# Designing a minibinder for a Bacteroidota ester cyclase

The target is an ester cyclase from a Bacteroidota bacterium, possibly a single domain of it: MNKNEELVRNVFKVWETGNTEEIEQYTDSNFMEHTPDPAFKSDKKGIEYVKDLISTYREAFSNLKVDIKQVITNENKAVVYSTFKGKHTGMLNDIPPTNKEVSFDNIDIMEINNGKISGHWGIADNLNLMMQIGVLTEAELHPH

The starting design is a minibinder of 64 residues: MTIEEIFEALEKLAEDSDLSPDAKEIIRLLLEVLKENKGRVNPKTLAKIAENAERYAEYRKKKR

In silico complex, binder last:
């Protein structure tokens, strides 16, 4: 396993453990999130943004697991295809707990400099997540 | 779809004038890494990445 793959796998372990102080080992002090979700509100930047994001997901979903399907790397980037799994037992932004089991895909692009993550772009399958917790229906996703 | 057809679809998506610059950038970055690793990318993984990128792009068109 190459170093860039080990790095990104270690980051996702923090999502499963909740030990967010460990993010500082893997994340550059100048880290930039390039695709902040407008529905996830945080005034924090850099490493503190990453900690806040992880804490938010762990408060919303109990037994959070990250099933990494493949990590694809070059010298300065990684693409991670994964499935997040858990149970919706806490607040997810303005959505109160529904107690539904969830499983949704994530695609993450990480920029890596000097052995640390310096940038992130992401795609979460939020529409599938919203269907699973009952906020959206199949009809609302595919209008006639 | 073949691997080549999936890459062609992603390339077309990256040039879609209806997408925001931010959405185009994500798809271009995906292509950069995936094309360098064409022989290593699991075909099922590539198909799933393309499906998610297409859903993301459709969502972003509705938000512009």

Every structure and binding effect described here is computed from models of the complex, not measured.

## Binder helices 2 and 3 against the target's strands

Is a binder mutant with glutamate 25 to lysine, leucine 29 to valine, lysine 48 to aspartate and arginine 55 to histidine a downgrade from the start? Yes, a large predicted downgrade, so the start remains the current lead. In helix 2, the shorter Val29 keeps the target's Ile109 and Trp121 but loses Lys77, and Lys25 finds no steady partner. In helix 3, Asp48 still meets target Tyr81, while His55 trades a salt bridge with target Asp125 for a hydrogen bond and packing. No single mutation can be blamed.

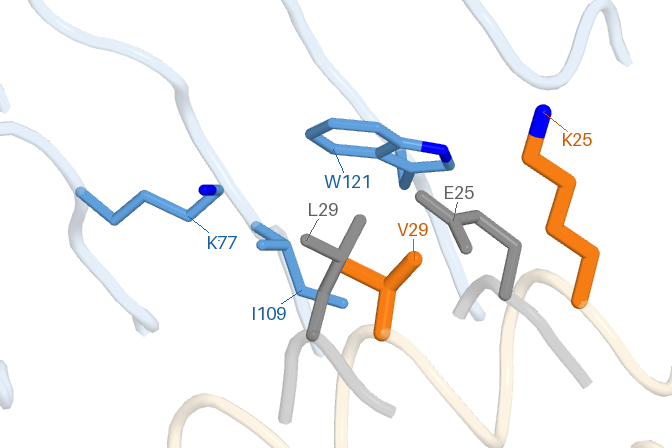
Leucine 29 to valine and glutamate 25 to lysine near target Lys77, Ile109 and Trp121, with old side chains gray, new ones orange and target residues blue. These views use one predicted model apiece and draw its polar contacts as dashes; the text follows the consensus of the predictions, so the two can differ.

Do asparagine 52 to threonine and arginine 55 to asparagine make a better predicted binder? Yes, and this mutant becomes the current lead. In helix 3, Thr52 packs against target Asp105 instead of hydrogen-bonding to it, and keeps Ile107. Asn55 replaces the salt bridge to target Asp125 with a hydrogen bond and also rests against Leu127. Compact side chains may fit this partly nonpolar surface better.

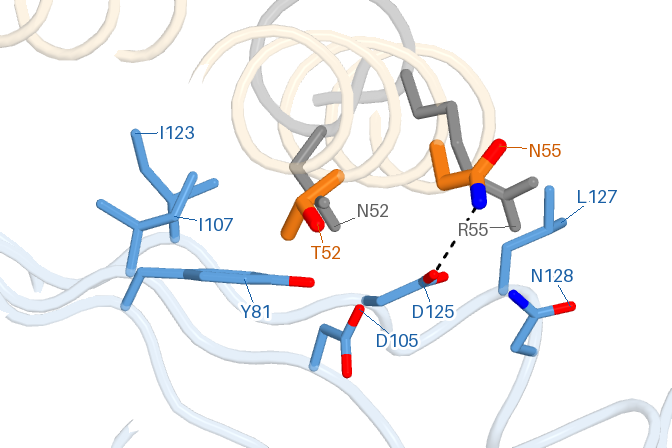
Asparagine 52 to threonine and arginine 55 to asparagine near target Asp105, Ile107, Asp125 and Leu127.

Suppose someone claims that asparagine 37 to leucine with threonine 45 to aspartate improves on the current lead. Should you agree? No, predicted binding is worse. Leu37, ending helix 2, keeps the contact with target Ile72. Asp45, early in helix 3, stays against target Gln70 and Tyr81 but loses the hydrogen bond to Gln70, perhaps leaving its charge poorly compensated.

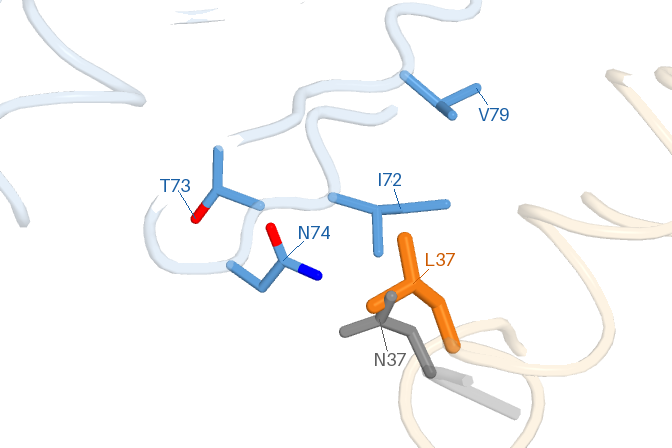
Asparagine 37 to leucine near target Ile72, Thr73 and Asn74.

If you were ordering a mutant with isoleucine 26 to alanine and threonine 45 to isoleucine, would you expect better or worse binding? The prediction is better, and both mutations join the current lead. Ala26 keeps the target's Trp121 and Ile123 but releases Thr35. Binder Asp22 now meets that threonine, and binder Glu25 hydrogen-bonds to target Trp121, suggesting that a smaller residue lets helix 2 settle. Ile45 gives up a hydrogen bond but offers nonpolar surface to target Gln70 and Tyr81. Either mutation could explain the gain.

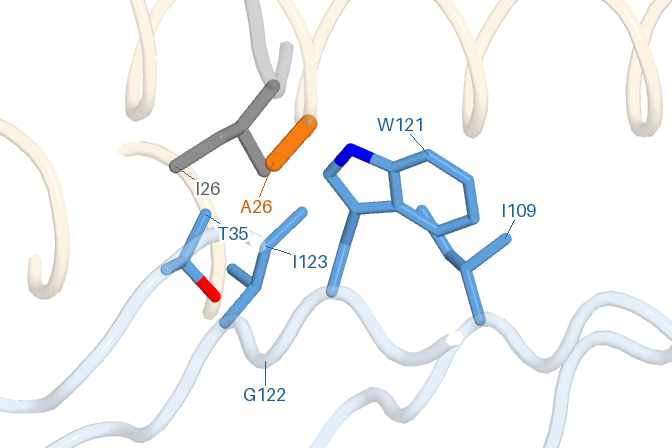
Isoleucine 26 to alanine near target Thr35, Trp121 and Ile123.

Is it a step down to combine leucine 30 to phenylalanine, isoleucine 45 to threonine, isoleucine 49 to phenylalanine and alanine 53 to arginine? Yes, a steep one in the prediction. In the current lead, these positions face a largely hydrophobic target surface including Val79, Tyr81, Ile107 and Ile123. Added bulk and charge may not fit there, but the mutant cannot be placed reliably, so its contacts are unknown.

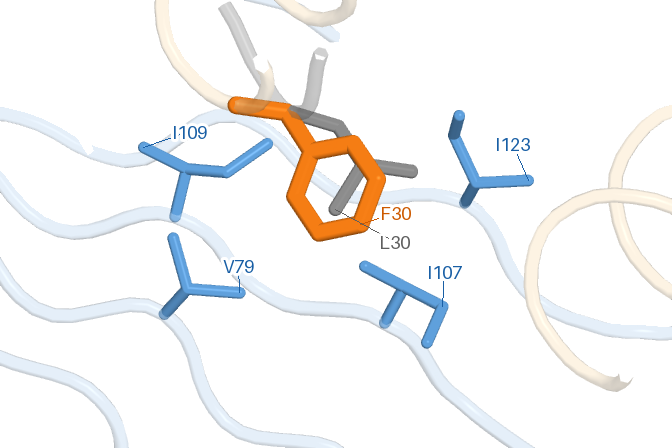
Leucine 30 to phenylalanine, with target Val79, Ile107, Ile109 and Ile123.

## Around the target's Trp121, Leu127 and Tyr81

Is a mutant with glutamate 25 to serine and arginine 60 to lysine predicted to bind better? No, comparably, and the current lead stays. Ser25 loses the hydrogen bond and packing with target Trp121, and Lys60, late in helix 3, loses a faint contact with target Pro38. These interactions appear dispensable.

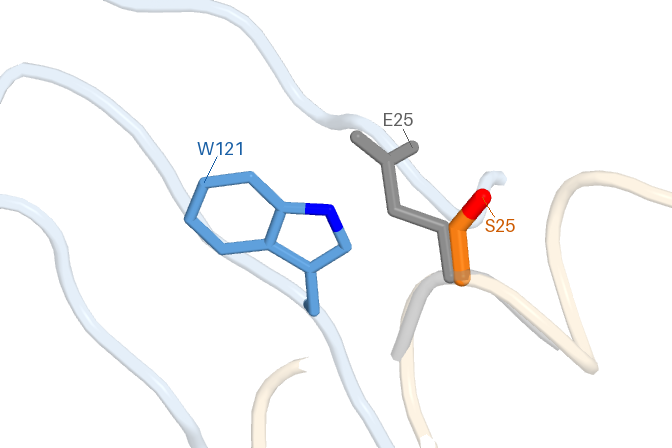
Glutamate 25 to serine near target Trp121.

Would you agree that aspartate 22 to lysine, arginine 40 to lysine, tyrosine 56 to phenylalanine and glutamate 58 to lysine improve binding? The prediction puts them about level with the current lead, so none is kept. Lys22 loosens the contact with target Thr35, while Phe56 keeps target Ile123 but loses Ala124. Lys58 still lies against target Leu127. Lys40, in the binder's loop, bonds to target Gln70 through its backbone, which the mutation leaves intact.

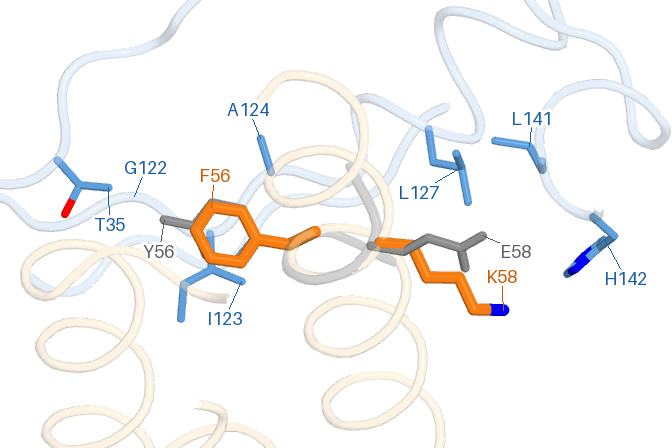
Tyrosine 56 to phenylalanine and glutamate 58 to lysine near target Ile123, Ala124 and Leu127.

Before ordering isoleucine 27 to valine with lysine 48 to glutamate, should you expect tighter or weaker binding? Neither: predicted binding is about the same, and the current lead stands. Val27 only grazes target Ile123, as isoleucine does. Glu48 adds a hydrogen bond to target Tyr81, while binder Arg40 loses its backbone bond to target Gln70.

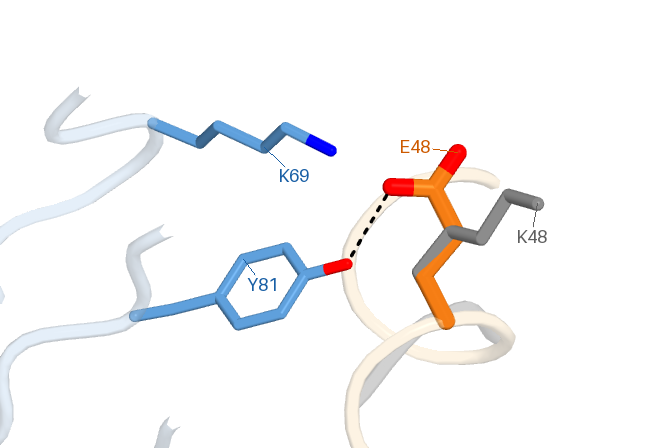
Lysine 48 to glutamate near target Lys69 and Tyr81.

## The patch around the target's Ile107 and Ile123

Should leucine 30 to isoleucine with tyrosine 59 to serine count as a downgrade? Yes, this mutant is predicted to bind worse. Ile30 keeps the target's Ile107 and Ile123 and exchanges Val79 for Ile109. Near the end of helix 3, Tyr59 spreads across target Asn126, Leu127, Met130 and Leu136, whereas serine reaches only Leu127. Losing the ring is a plausible cause, though it is not tested alone.

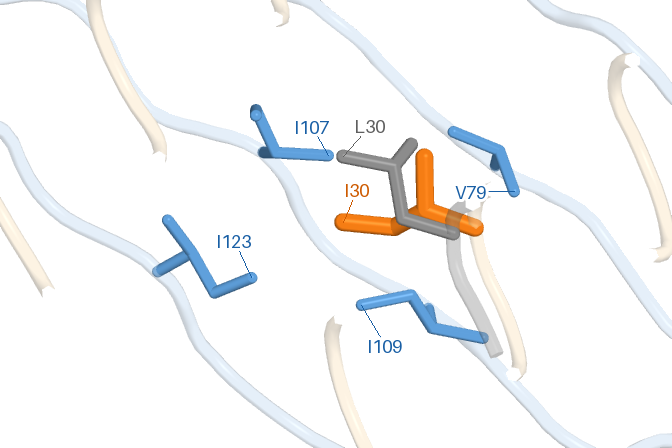
Leucine 30 to isoleucine near target Val79, Ile107, Ile109 and Ile123.

Do alanine 26 to tyrosine and glutamate 58 to isoleucine give the better predicted binder? No, a far worse one. Ile58 preserves the contact with target Leu127. Tyr26 newly reaches the target's Ile107, Ile109 and Gly122 and hydrogen-bonds to the Ile107 backbone. However, binder Asp22 loses target Thr35, binder Glu25 its bond to target Trp121, and binder Leu30 its contact with target Ile123. The ring may gain its contacts by displacing the rest of helix 2.

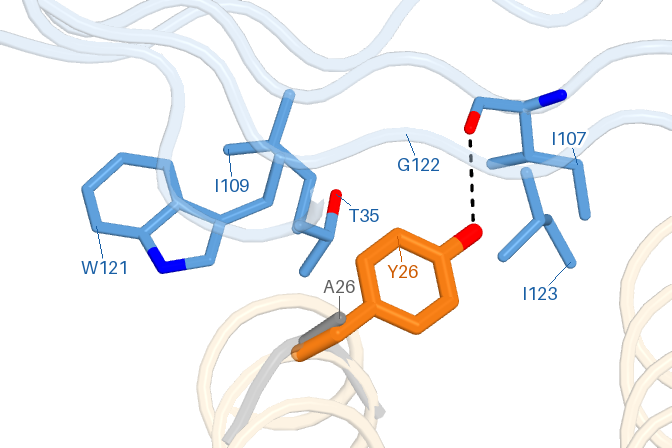
Alanine 26 to tyrosine near target Ile107, Ile109, Trp121 and Ile123.

Would you accept the claim that glutamate 36 to leucine, asparagine 37 to tyrosine, asparagine 42 to aspartate and threonine 52 to asparagine beat the current lead? You should not, as modelled binding is worse. Leu36 cannot keep the hydrogen bond to target Asn74, and Asp42 in the loop loses a light touch on target Gln70, although Tyr37 gains a bond to the backbone of target Thr73. Asn52 meets target Asp105 and Ile107 as threonine does, so the contacts leave its role unclear.

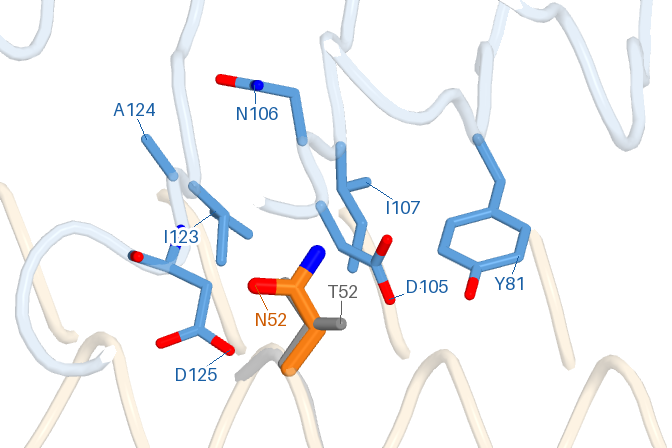
Threonine 52 to asparagine near target Asp105 and Ile107.

Would ordering leucine 29 to tyrosine with threonine 52 to phenylalanine get you a better or worse binder? Much worse, by prediction. Tyr29 keeps the target's Trp121 but trades Ile109 for Lys77. Phe52 extends to target Asn106, Ile123, Ala124 and Asp125, while binder Leu30 loses target Ile107 and Ile123. Again, a large ring may be crowding out existing packing.

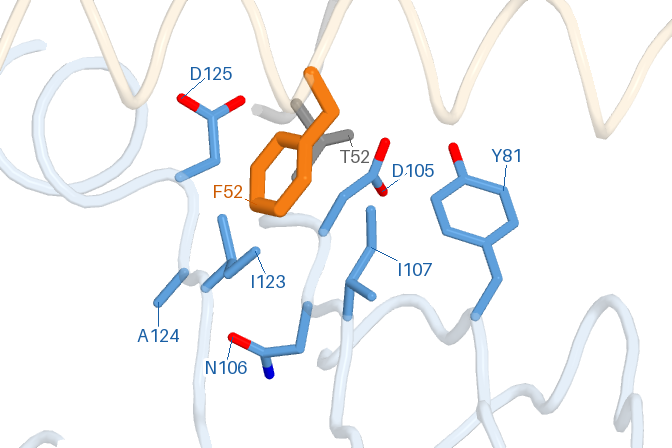
Threonine 52 to phenylalanine near target Asp105, Ile107, Ile123 and Asp125.

Are leucine 29 to isoleucine, arginine 40 to lysine, threonine 52 to valine and alanine 53 to valine a downgrade? No, they are a predicted sideways move, and are not carried forward. Val52, shaped like threonine, keeps target Asp105 and Ile107, suggesting that shape matters more here than the hydroxyl. Val53 still only brushes target Ile107 and Ile123. Ile29 swaps target Ile109 for Lys77, and Lys40 retains the backbone bond to target Gln70.

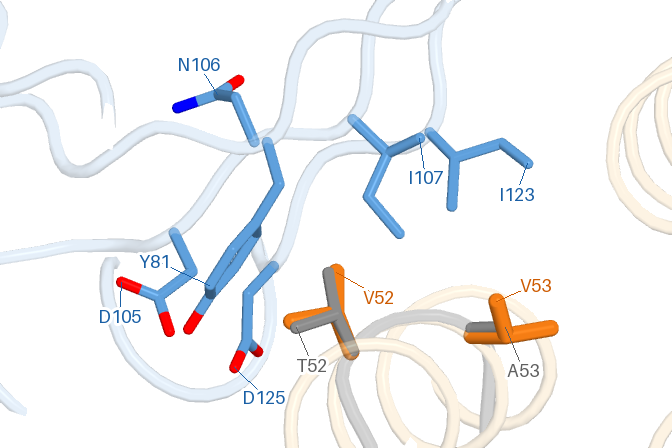
Threonine 52 to valine and alanine 53 to valine near target Asp105, Ile107 and Ile123.

## Along both helices and their connecting loop

Is binding predicted to improve with glutamate 25 to aspartate and glutamate 36 to aspartate? No, it is comparable, and the current lead is unchanged. Both helix 2 acids keep their charge but lose reach: Asp25 leaves target Trp121, and Asp36 only skims target Asn74. Neither lost hydrogen bond seems essential.

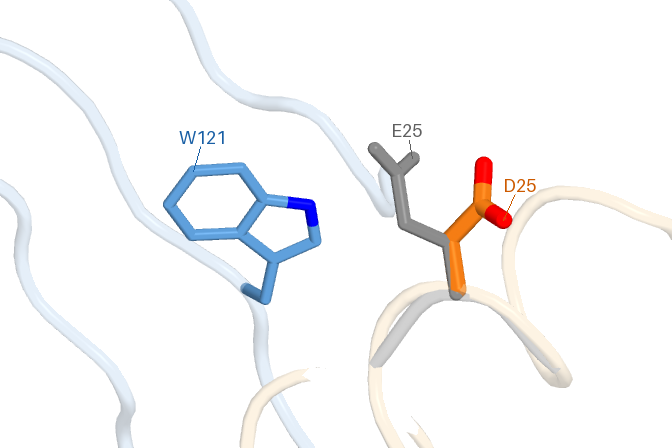
Glutamate 25 to aspartate near target Trp121.

If someone calls glutamate 25 to isoleucine with alanine 53 to glutamine an improvement, do you agree? The prediction disagrees, making it far worse. Ile25 hardly meets target Trp121, but serine and aspartate lose that contact without evident cost. Gln53 presses against target Ile123, while binder Thr52 leaves target Asp105 and Ile107, and binder Lys48 leaves target Tyr81. A long residue at 53 may shift helix 3, though Ile25 could contribute.

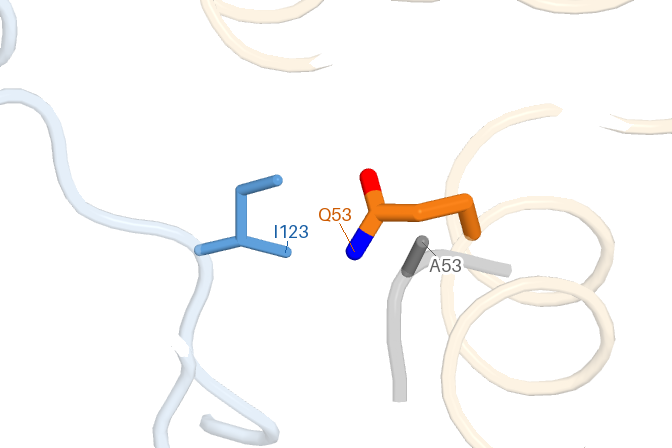
Alanine 53 to glutamine near target Ile123.

Weighing an order for leucine 29 to isoleucine with asparagine 37 to arginine, would you expect a gain or a loss? Neither is predicted, so the current lead stays. Ile29 again keeps target Trp121 and exchanges Ile109 for Lys77. Arg37 adds packing with target Asn74 and a bond to the Thr73 backbone, while binder Val33 loses target Ile72. These shifts may offset each other.

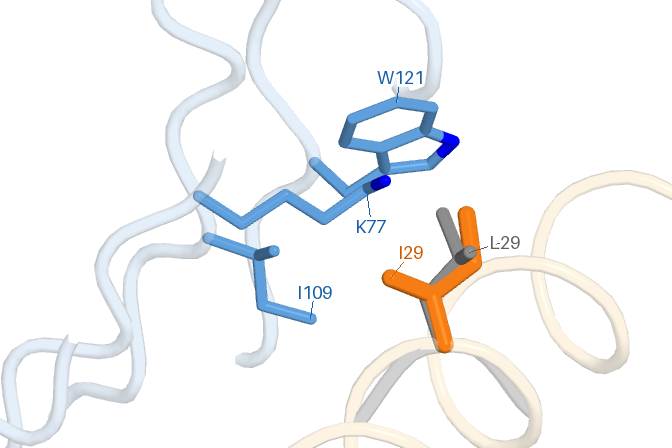
Leucine 29 to isoleucine near target Lys77, Ile109 and Trp121.

Is a mutant with asparagine 42 to proline, lysine 48 to glycine, tyrosine 56 to phenylalanine and lysine 62 to methionine a downgrade? No, it is a predicted upgrade and becomes the current lead. Met62, at the tip of helix 3, gives up a hydrogen bond to the backbone of target Glu140 but packs against Leu136 as well as Leu141, a sensible match for a nonpolar side chain. Phe56 keeps target Ile123 and Ala124. Gly48 mostly withdraws from target Tyr81, and binder Ile45 gains target Lys69. Pro42 still only grazes target Gln70 but may stiffen the loop. The credit cannot be divided among them.

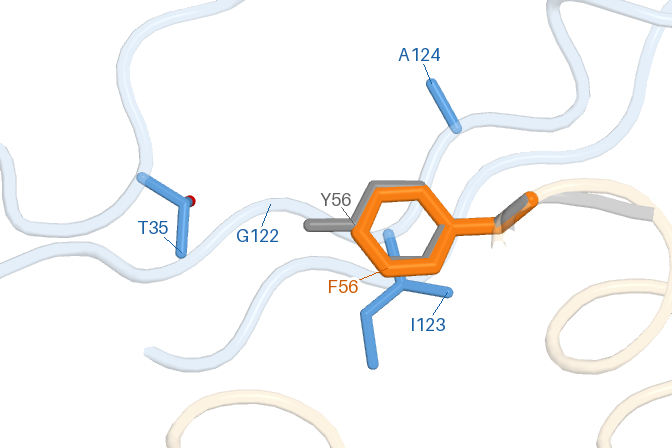
Tyrosine 56 to phenylalanine near target Ile123 and Ala124.

## The whole interface

This mutant is the best design overall, predicted to bind far better than the start. It carries Ala26, Pro42, Ile45, Gly48, Thr52, Asn55, Phe56 and Met62.

Its sequence is: MTIEEIFEALEKLAEDSDLSPDAKEAIRLLLEVLKENKGRVPPKILAGIAETAENFAEYRKMKR

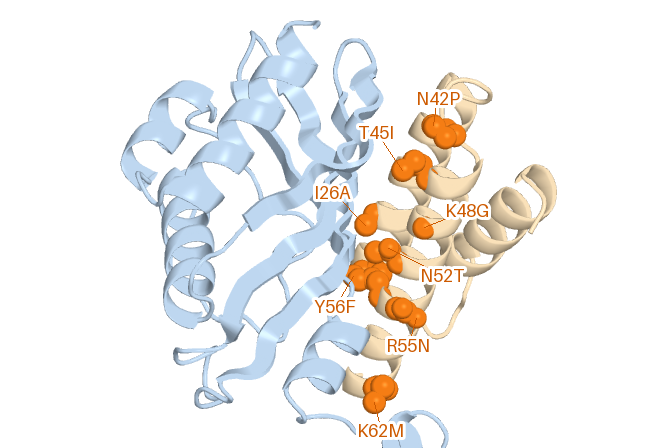
The final complex, with the target pale blue, the binder pale orange and side chains that differ from the start as orange spheres.

The predictions favor a closely fitted, mostly nonpolar binder face, though every preference is inferred from mutations made in groups. Binder Leu29, Leu30, Val33, Val41, Ile45 and Ile49 cover the target's strands, including Ile72, Val79, Tyr81, Ile107, Ile109, Trp121 and Ile123, and isoleucine also serves at 29. Between them, the binder does best with compact residues: alanine at 26, threonine or valine at 52, and alanine or valine at 53.

Farther along helix 3, the favored arrangement has Asn55 bonding to target Asp125, an aromatic ring at 56 on target Ile123, Tyr59 across target Leu127 and Met130, and Met62 against target Leu136 and Leu141. The hydrogen bonds from binder positions 25 and 36 appear optional. The predictions argue against aromatic rings at binder positions 26, 29, 30, 49 and 52, long side chains at 53, aspartate at 45 and serine at 59. Above all, they disfavor bulk that gains contacts at the expense of its neighbors' packing.